Researcher: The target is the ABC-type transport auxiliary lipoprotein component domain-containing protein from Thiogranum longum.

Target sequence: MITVTGYMRRGLSMLMAAGLSACTLGGKTPESEFYVLTAGPAGLIDKGLSESVSLGPVTLPDVVLRPQIATRPAPGRMVFAEFHRWAGDLRANVERVLLQGLSQRLGKNAVHLADGGDINAAYRLAVHFQRFDGTPGKYAVLQGHWRVKSGCLVDVQNFTIEMALGGGDHAALVEGLDAGLDELADQIAHALVKYPVCHNTSG

Starting binder: DLSYEFYKDLTKTELKALYKFQREFFRRAGNSEQLLKDLRELVKKFVKAIKRARAKAGGGKSEKELEKELDKLIDKILDEFFKNQ

Here is the predicted structure of the unmutated complex.
Amino acid sequence: MITVTGYMRRGLSMLMAAGLSACTLGGKTPESEFYVLTAGPAGLIDKGLSESVSLGPVTLPDVVLRPQIATRPAPGRMVFAEFHRWAGDLRANVERVLLQGLSQRLGKNAVHLADGGDINAAYRLAVHFQRFDGTPGKYAVLQGHWRVKSGCLVDVQNFTIEMALGGGDHAALVEGLDAGLDELADQIAHALVKYPVCHNTSG
Amino acid sequence: DLSYEFYKDLTKTELKALYKFQREFFRRAGNSEQLLKDLRELVKKFVKAIKRARAKAGGGKSEKELEKELDKLIDKILDEFFKNQ
Repeated sequence: MITVTGYMRRGLSMLMAAGLSACTLGGKTPESEFYVLTAGPAGLIDKGLSESVSLGPVTLPDVVLRPQIATRPAPGRMVFAEFHRWAGDLRANVERVLLQGLSQRLGKNAVHLADGGDINAAYRLAVHFQRFDGTPGKYAVLQGHWRVKSGCLVDVQNFTIEMALGGGDHAALVEGLDAGLDELADQIAHALVKYPVCHNTSG
Repeated sequence: DLSYEFYKDLTKTELKALYKFQREFFRRAGNSEQLLKDLRELVKKFVKAIKRARAKAGGGKSEKELEKELDKLIDKILDEFFKNQ
């Protein structure tokens, strides 16, 4: 019949299986980190802008429009972080940061989101990103163009903004992208305050 | 080449100054894409200058005093670069 030796072999096998299950249950899954973009503080440029600005559309490249934060470790190579994610819709977050950055520089009530094109704003501003990513431990890169249309002018400006990162992690990349958006808002706002007043309609 | 190891010792205030340095460069350069290589070298110079100033200073500066010192350093480096352009 089964001896004390048989019980010890069965007990050992169950202990090994329990040990493996405990190691598996020991939480090998990393916790996801969630990030938001934030506008930095800024002051009014001159007296601000007396005319209204309609912001939109703001477009980003399809490759970055996903929950995972995209990075570019080498030319032509993209990596998507499974455990470092945008907290919400990236395009909407970028739009909100630009709205806030422009409002700080131009005036609290000067800039509004485009609302189906029904808002009668003096300036219509669109921003189109071709790059919105970075190389970890090196740079964040914002590249694209913005377009302004009014009753008397159309202006299109290309931009390339590179921000050296203060660290090698995704938090540093997000901070570099924040600083890049602050710089873009600054460039757009300074251009807007320099446009001539439109006088092409008398009634 | 810029890397995390070069920057990992910067304090929060010094990192803030690093972003301020780069934004001031863009303001003076007029958004010139051909100067991005120069910007990378100037960033290295600025970080090295921070570390030299830290090594010479005692401790005990307030955050506002440090910010003013870093602002002066930003202007010194950028004035020198743009004077020679």

Modeller: Nothing here is measured in a lab; the structures are computed, and each effect is judged from them.

Researcher: For the first trial, tell me what Y19Q in the binder does to affinity.

Modeller: It lowers predicted affinity. Y19, in the binder's first helix, lies against the target's M163, E175, G176 and A179. Glutamine keeps only A179, and binder R23 also loses its packing on M163 and D182. The broad ring probably covers this patch better than a slim amide can. The starting design remains our template.

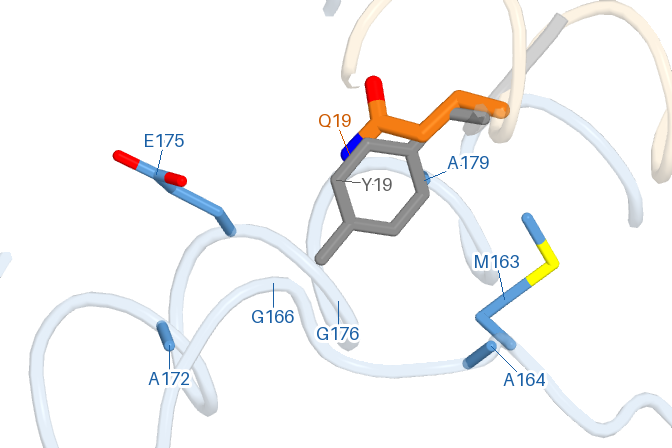
Y19Q near target M163, E175, G176 and A179, with the old side chain gray, the new one orange and target residues blue. Each close-up shows one of several predicted models, with close polar atoms joined by dashes; the text follows the consensus of the predictions, so the two can differ.

Researcher: If Y19N+R23M+E33M were adopted, would it be worth keeping?

Modeller: No, predicted binding declines. Asparagine at 19 touches target M163 and A179 but misses E175 and G176. Methionine at 23 gives up the salt bridge to target E183, and methionine at 33, in the second helix, rests on target T160 without the former hydrogen bond. Any of these losses could contribute.

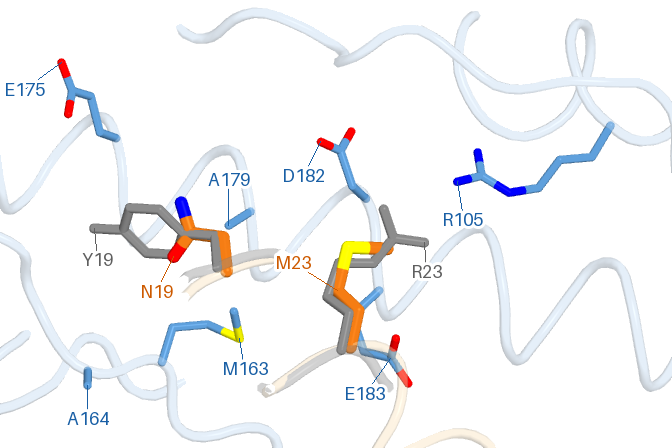
Y19N and R23M beside target M163, A179, D182 and E183.

Researcher: Assess whether L2M+F26K+L36A+R40E damages binding.

Modeller: It does; predicted binding suffers badly, and the binder has no reliable placement. Binder L2 and L36 only graze the target, but F26 covers target I161, E162, M163 and E183, while R40 forms a salt bridge with E162. Burying a lysine and facing one glutamate with another are both plausible causes.

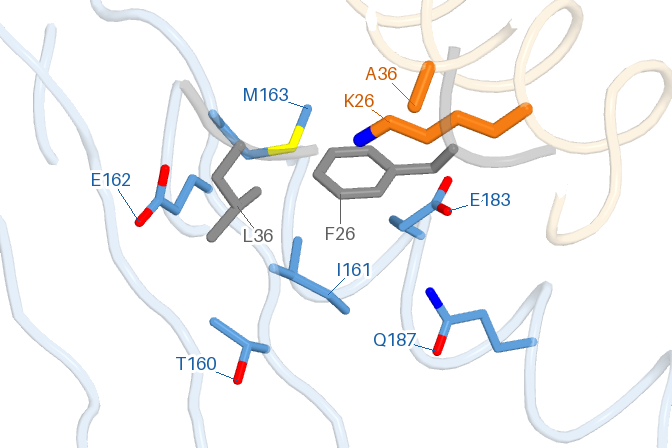
F26K and L36A near target T160, I161, E162 and M163.

Researcher: What does L15S+Q22L+R23T do to affinity?

Modeller: It lowers it sharply in the prediction, leaving the docking uncertain. In the template's first helix, L15 rests on target G166, Q22 hydrogen-bonds to the backbone of target A164, and R23 pairs with target E183. Leucine's side chain cannot make that hydrogen bond, and serine and threonine may be too short for the other roles.

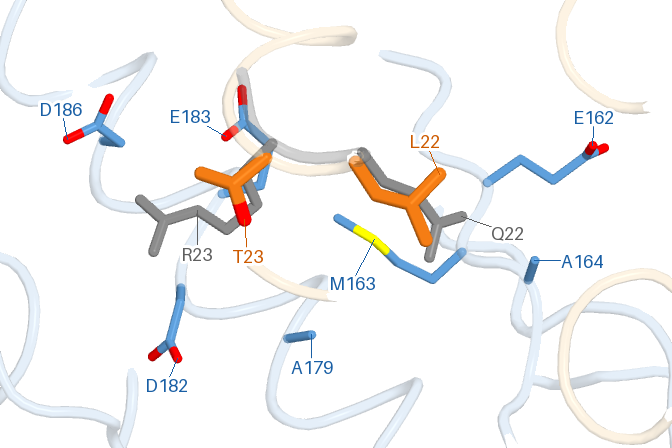
R23T and Q22L, overlaid on the earlier design's pose, near target M163, A164 and E183.

Researcher: Would D1N+Y7W+Q22L+L36I be worth keeping?

Modeller: No, predicted binding falls steeply, with no convincing complex. Asparagine removes the charge that binder D1 pairs with target K138, and tryptophan adds bulk where Y7 meets target L165 and G166. Q22L again removes the amide that reaches target A164, which makes it a suspect, though it is not isolated.

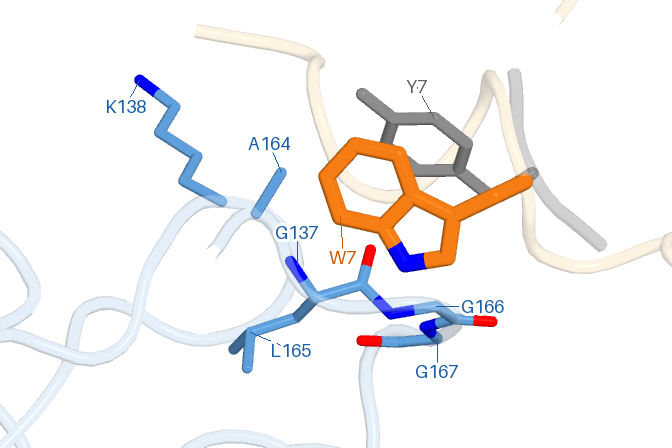
Y7W, overlaid on the earlier design's pose, near target L165 and G166.

Researcher: Assess whether L15K harms binding.

Modeller: It doesn't; predicted binding improves. Leucine simply rests on target G166. Lysine keeps that contact and adds a hydrogen bond to the G166 backbone, although binder Y7 stops packing there. A glycine loop leaves its backbone accessible, which probably suits a long side chain tipped with a hydrogen-bond donor. L15K joins the template.

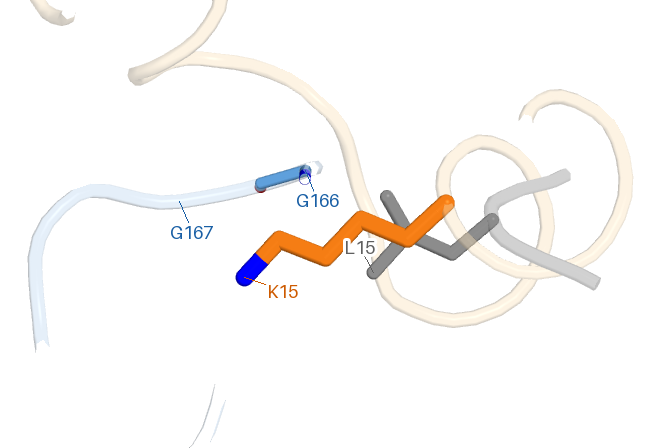
L15K beside target G166 and G167.

Researcher: Tell me what Y7E+Y19E+L39E does to affinity.

Modeller: Predicted affinity drops greatly, and no dependable pose emerges. In this template, Y19 adds hydrogen bonds to the backbone of target G166 and A172 to its packing. Glutamate removes the ring and brings a negative charge near target E175. Binder Y7 and L39 make little contact, but L39 is near target E162, so repulsion may arise there too.

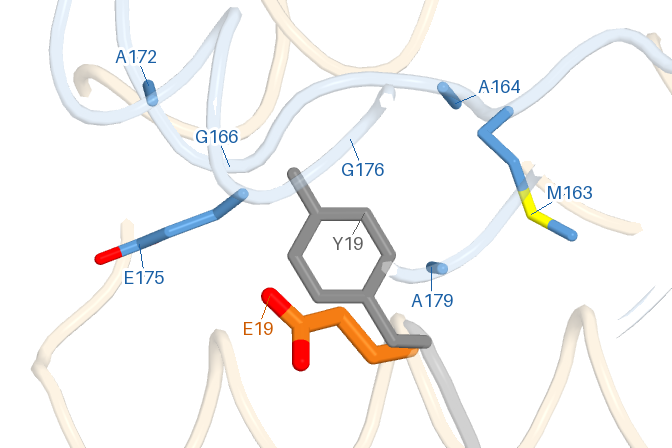
Y19E, overlaid on the earlier design's pose, near target M163, G166, A172 and E175.

Researcher: If we adopted Y7V+N31S+K37P+K44L, would it be worth keeping?

Modeller: Yes, modelled binding improves, and all four enter the template. Valine at 7 packs on target G166, which the tyrosine only skims. Serine at 31, in the loop after the first helix, loses asparagine's hydrogen bond to the target N158 backbone. Positions 37 and 44 have no lasting target contact, yet binder L2 and V43 now pack on target A164. The binder may settle a little differently, but no single substitution can take the credit.

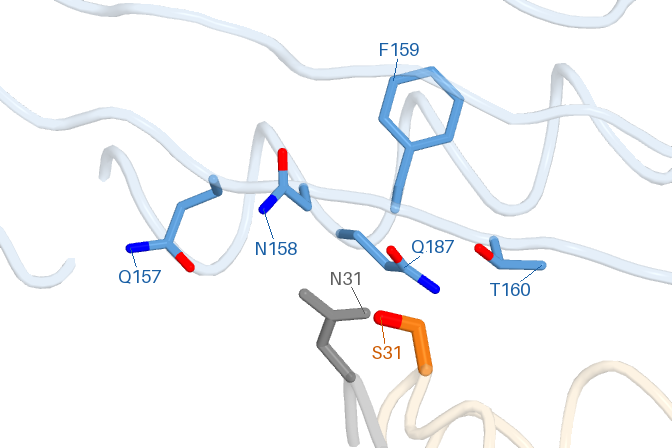
N31S near target N158, F159, T160 and Q187.

Researcher: Does Q22Y+F26R+R27E+R40V damage binding?

Modeller: It does, severely, in the prediction, and the binder's position becomes uncertain. The set replaces Q22's amide at target A164, puts a charge where F26 covers target I161 and M163, and removes R40's salt bridge to target E162. Binder R27 only brushes target E183, but a glutamate there could be repelled.

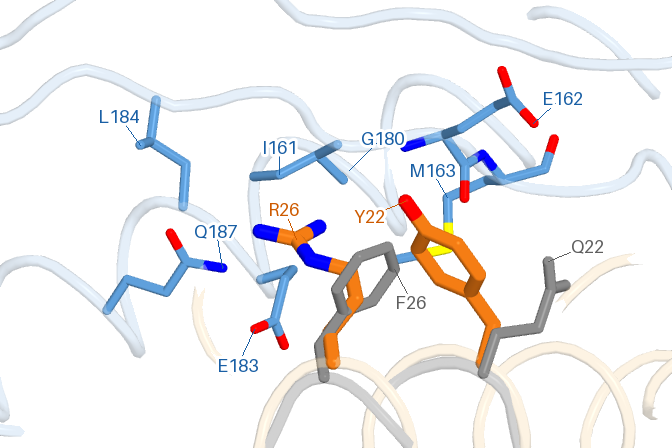
F26R and Q22Y, overlaid on the earlier design's pose, near target I161, M163 and E183.

Researcher: And what does L18K+R23N+S31K do to affinity?

Modeller: It is predicted to lower it greatly, with no trustworthy docking. Asparagine cannot keep R23's salt bridge to target E183. Binder L18 lies just off target A164 to G166, and S31 just off target N158 to T160, so lysines there might crowd the interface or disturb the binder's fold.

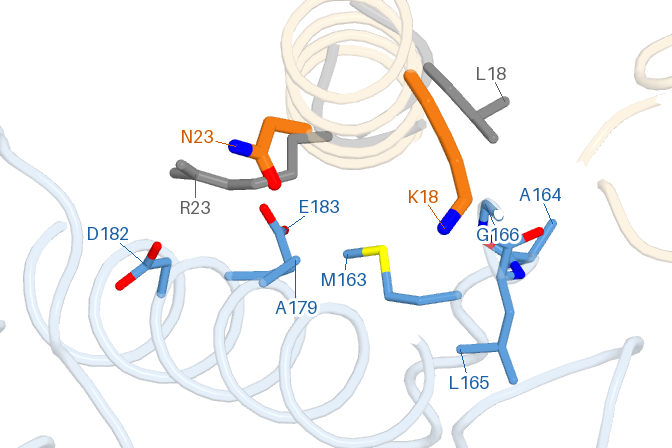
R23N and L18K, overlaid on the earlier design's pose, near target A164, L165 and E183.

Researcher: Would K61L be worth adopting?

Modeller: Not especially; predicted binding barely changes. Position 61 sits in a binder loop where neither lysine nor leucine has sustained contact with the target. The template keeps K61.

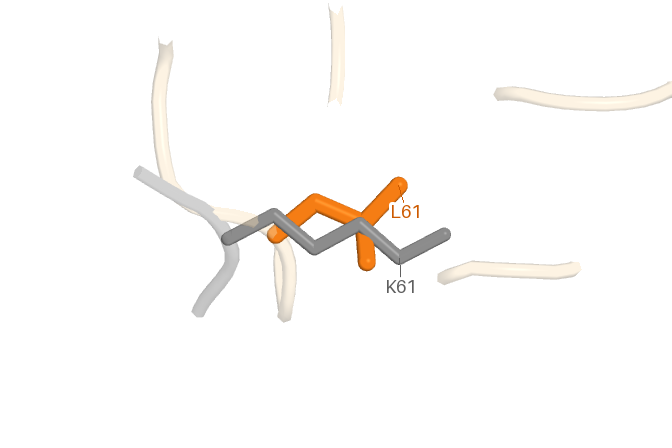
K61L, with no target residue close enough to draw.

Researcher: Assess whether Y4L+R23Y+F26Q damages binding.

Modeller: It does; predicted binding suffers. Tyrosine at 23 hydrogen-bonds to target R105 and D186, and glutamine at 26 to the backbone of target E162. However, the salt bridge to target E183 goes, and positions 19 and 26 both stop packing on target M163. Leucine at 4 also loses the backbone hydrogen bond with target G137. The new polar contacts apparently do not make up for these losses.

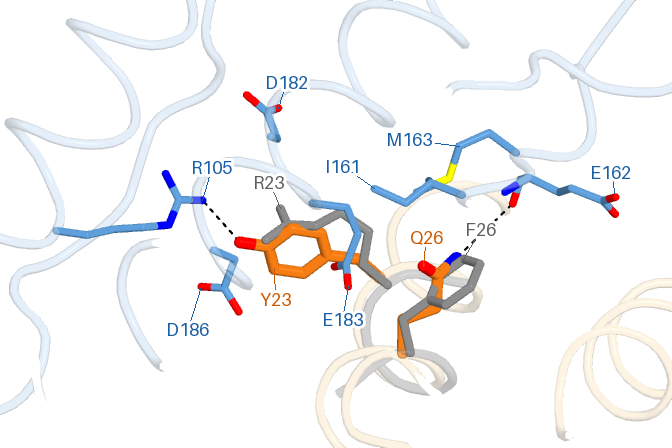
R23Y and F26Q near target R105, E162, M163, E183 and D186.

Researcher: Tell me what L2V does to affinity.

Modeller: It leaves predicted affinity about unchanged. Near the binder's N-terminus, valine packs on target Y139 and A164 as leucine does. It adds a backbone hydrogen bond to Y139, while binder Y19 loses contact with target E175. Either nonpolar side chain seems adequate, and L2 stays.

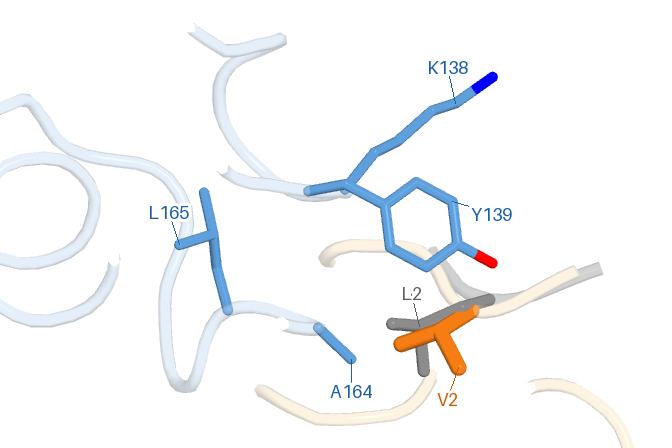
L2V beside target Y139 and A164.

Researcher: If L18Y+Q22M+R23E+F26Y were adopted, would it be worth keeping?

Modeller: No, computed binding declines drastically, and the complex is poorly defined. Glutamate at 23 would face target D182 and E183, turning attraction into likely repulsion. Methionine lacks Q22's amide for the target A164 backbone, and the tyrosines add bulk near the target strand. The individual effects cannot be separated.

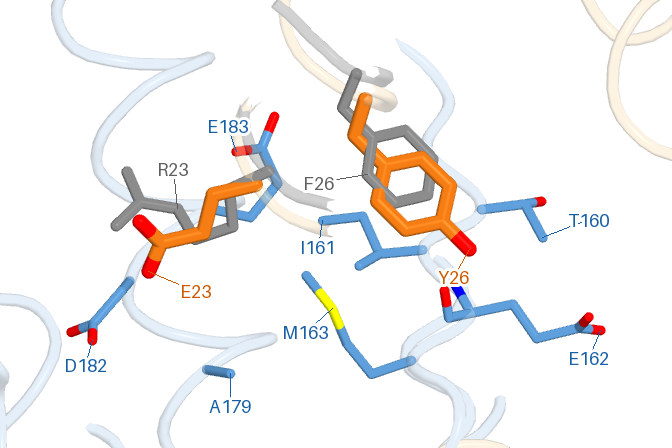
F26Y and R23E, overlaid on the earlier design's pose, near target I161, M163, D182 and E183.

Researcher: Assess whether S3G+F26M+L36Y hurts binding.

Modeller: It doesn't; predicted binding is stable. Methionine at 26 keeps target M163 and E183 but loses I161 and E162. Tyrosine at 36 packs on those two and hydrogen-bonds to the backbone of target T160 and E162, perhaps compensating. Glycine at 3 makes no steady contact, and binder Y4 and K15 lose their hydrogen bonds to the target backbone. The template stays as it is.

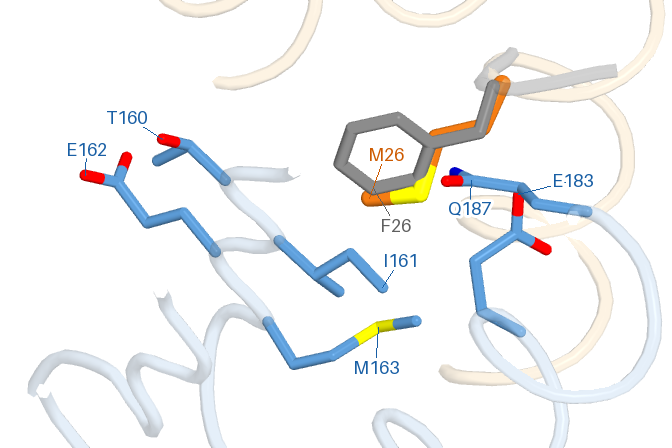
F26M near target I161, E162, M163 and E183.

Researcher: What does V7T+L18I+F26M+R27Q do to affinity?

Modeller: It lowers predicted affinity a great deal. Methionine at 26 again leaves target I161 and E162, now without a tyrosine at 36 to cover them. Threonine at 7 slips off target G166, while positions 18 and 27 remain marginal contacts. Binder L2 loses target Y139, Y19 loses M163, and Y4 loses its bond to G137. These scattered losses may add up, but F26M alone cannot be blamed, since the previous trial tolerates it.

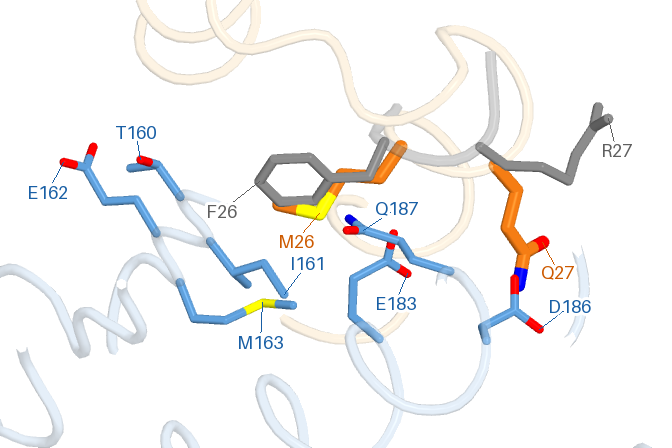
F26M and R27Q near target I161, M163, E183 and D186.

Researcher: Would R23H+E24K+F81Y be worth keeping?

Modeller: Yes, predicted binding improves, so this becomes the template. Histidine at 23 packs on target A179 and E183, replaces the salt bridge to E183 with a hydrogen bond, and ends arginine's close approach to the positive target R105. Binder R27 now forms a salt bridge with target D186 and packs on H190. Positions 24 and 81 have no steady target contact. Relieved repulsion and a better-placed R27 could explain the gain, though R23H is not tried alone.

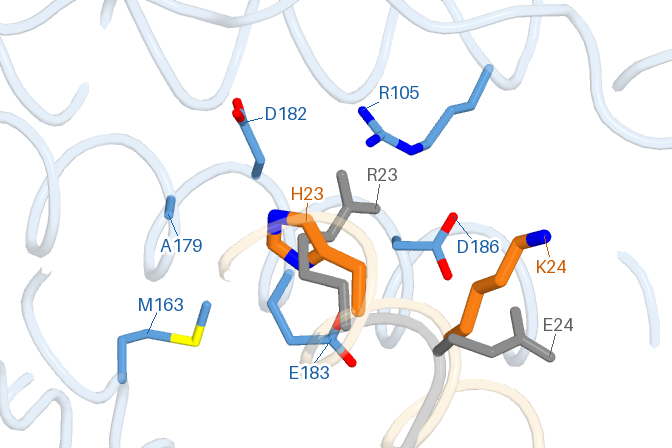
R23H and E24K, with target R105, A179, E183 and D186.

Researcher: Assess whether R52K damages binding.

Modeller: It doesn't; predicted binding holds steady. This position in the binder's second helix has no persistent target contact with either residue, and the positive charge is preserved. R52 stays.

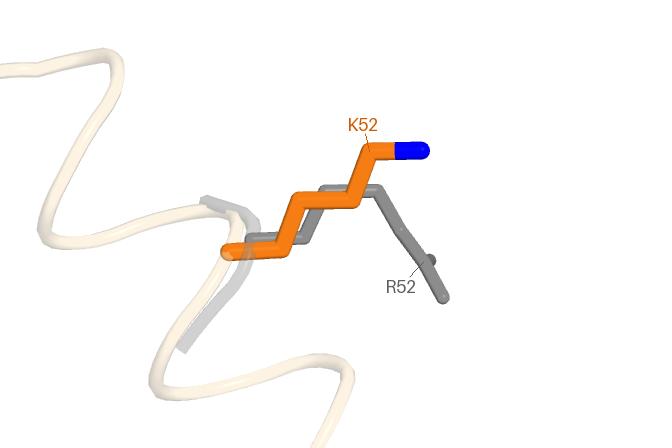
R52K, with no target residue near enough to draw.

Researcher: Which design comes out best overall?

Modeller: The one carrying Y7V+L15K+R23H+E24K+N31S+K37P+K44L+F81Y. Its predicted binding is far better than that of the start, and its interface is modelled with confidence.

Final binder: DLSYEFVKDLTKTEKKALYKFQHKFFRRAGSSEQLLPDLRELVLKFVKAIKRARAKAGGGKSEKELEKELDKLIDKILDEYFKNQ

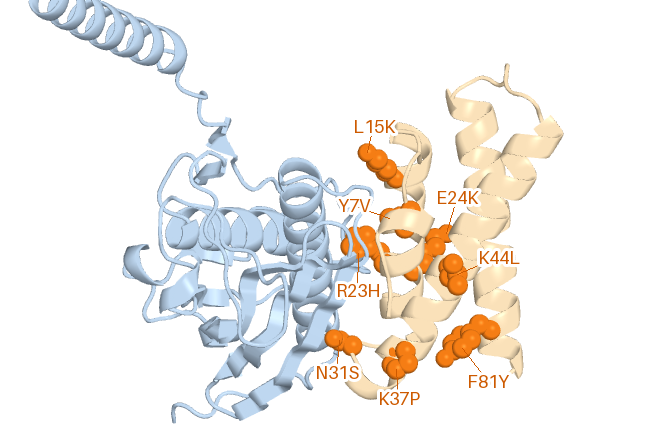
The whole final complex, with the target pale blue, the binder pale orange and side chains that differ from the start as orange spheres.

Researcher: What does this target want from a binder?

Modeller: The predictions favor a helix laid along the target's T160 to A164 strand and the neighbouring helix, with large side chains covering M163. Binder Y19 does this while reaching target G176 and A179, and F26 while reaching I161. Methionine at 26 is tolerated in one combination, which includes tyrosine at 36.

They also favor hydrogen-bond donors for the exposed target backbone, with binder K15 at G166 and Q22 at A164. Only the lysine's benefit is isolated, but every set replacing Q22 fares far worse. The target's acidic residues are met by binder R40 at E162, R27 at D186 and H23 at E183, the histidine avoiding a close like charge at target R105. At the edge, binder D1 pairs with target K138, Y4 lies along the glycine-rich loops, and nonpolar L2 and V43 rest on target A164.

The predictions argue against smaller polar residues at binder position 19. With less certainty, because the substitutions come in groups, they argue against charged residues at 26, loss of the amide at 22, and glutamates facing the target's acidic patches. Changes away from the interface, at 52 and 61, make little predicted difference.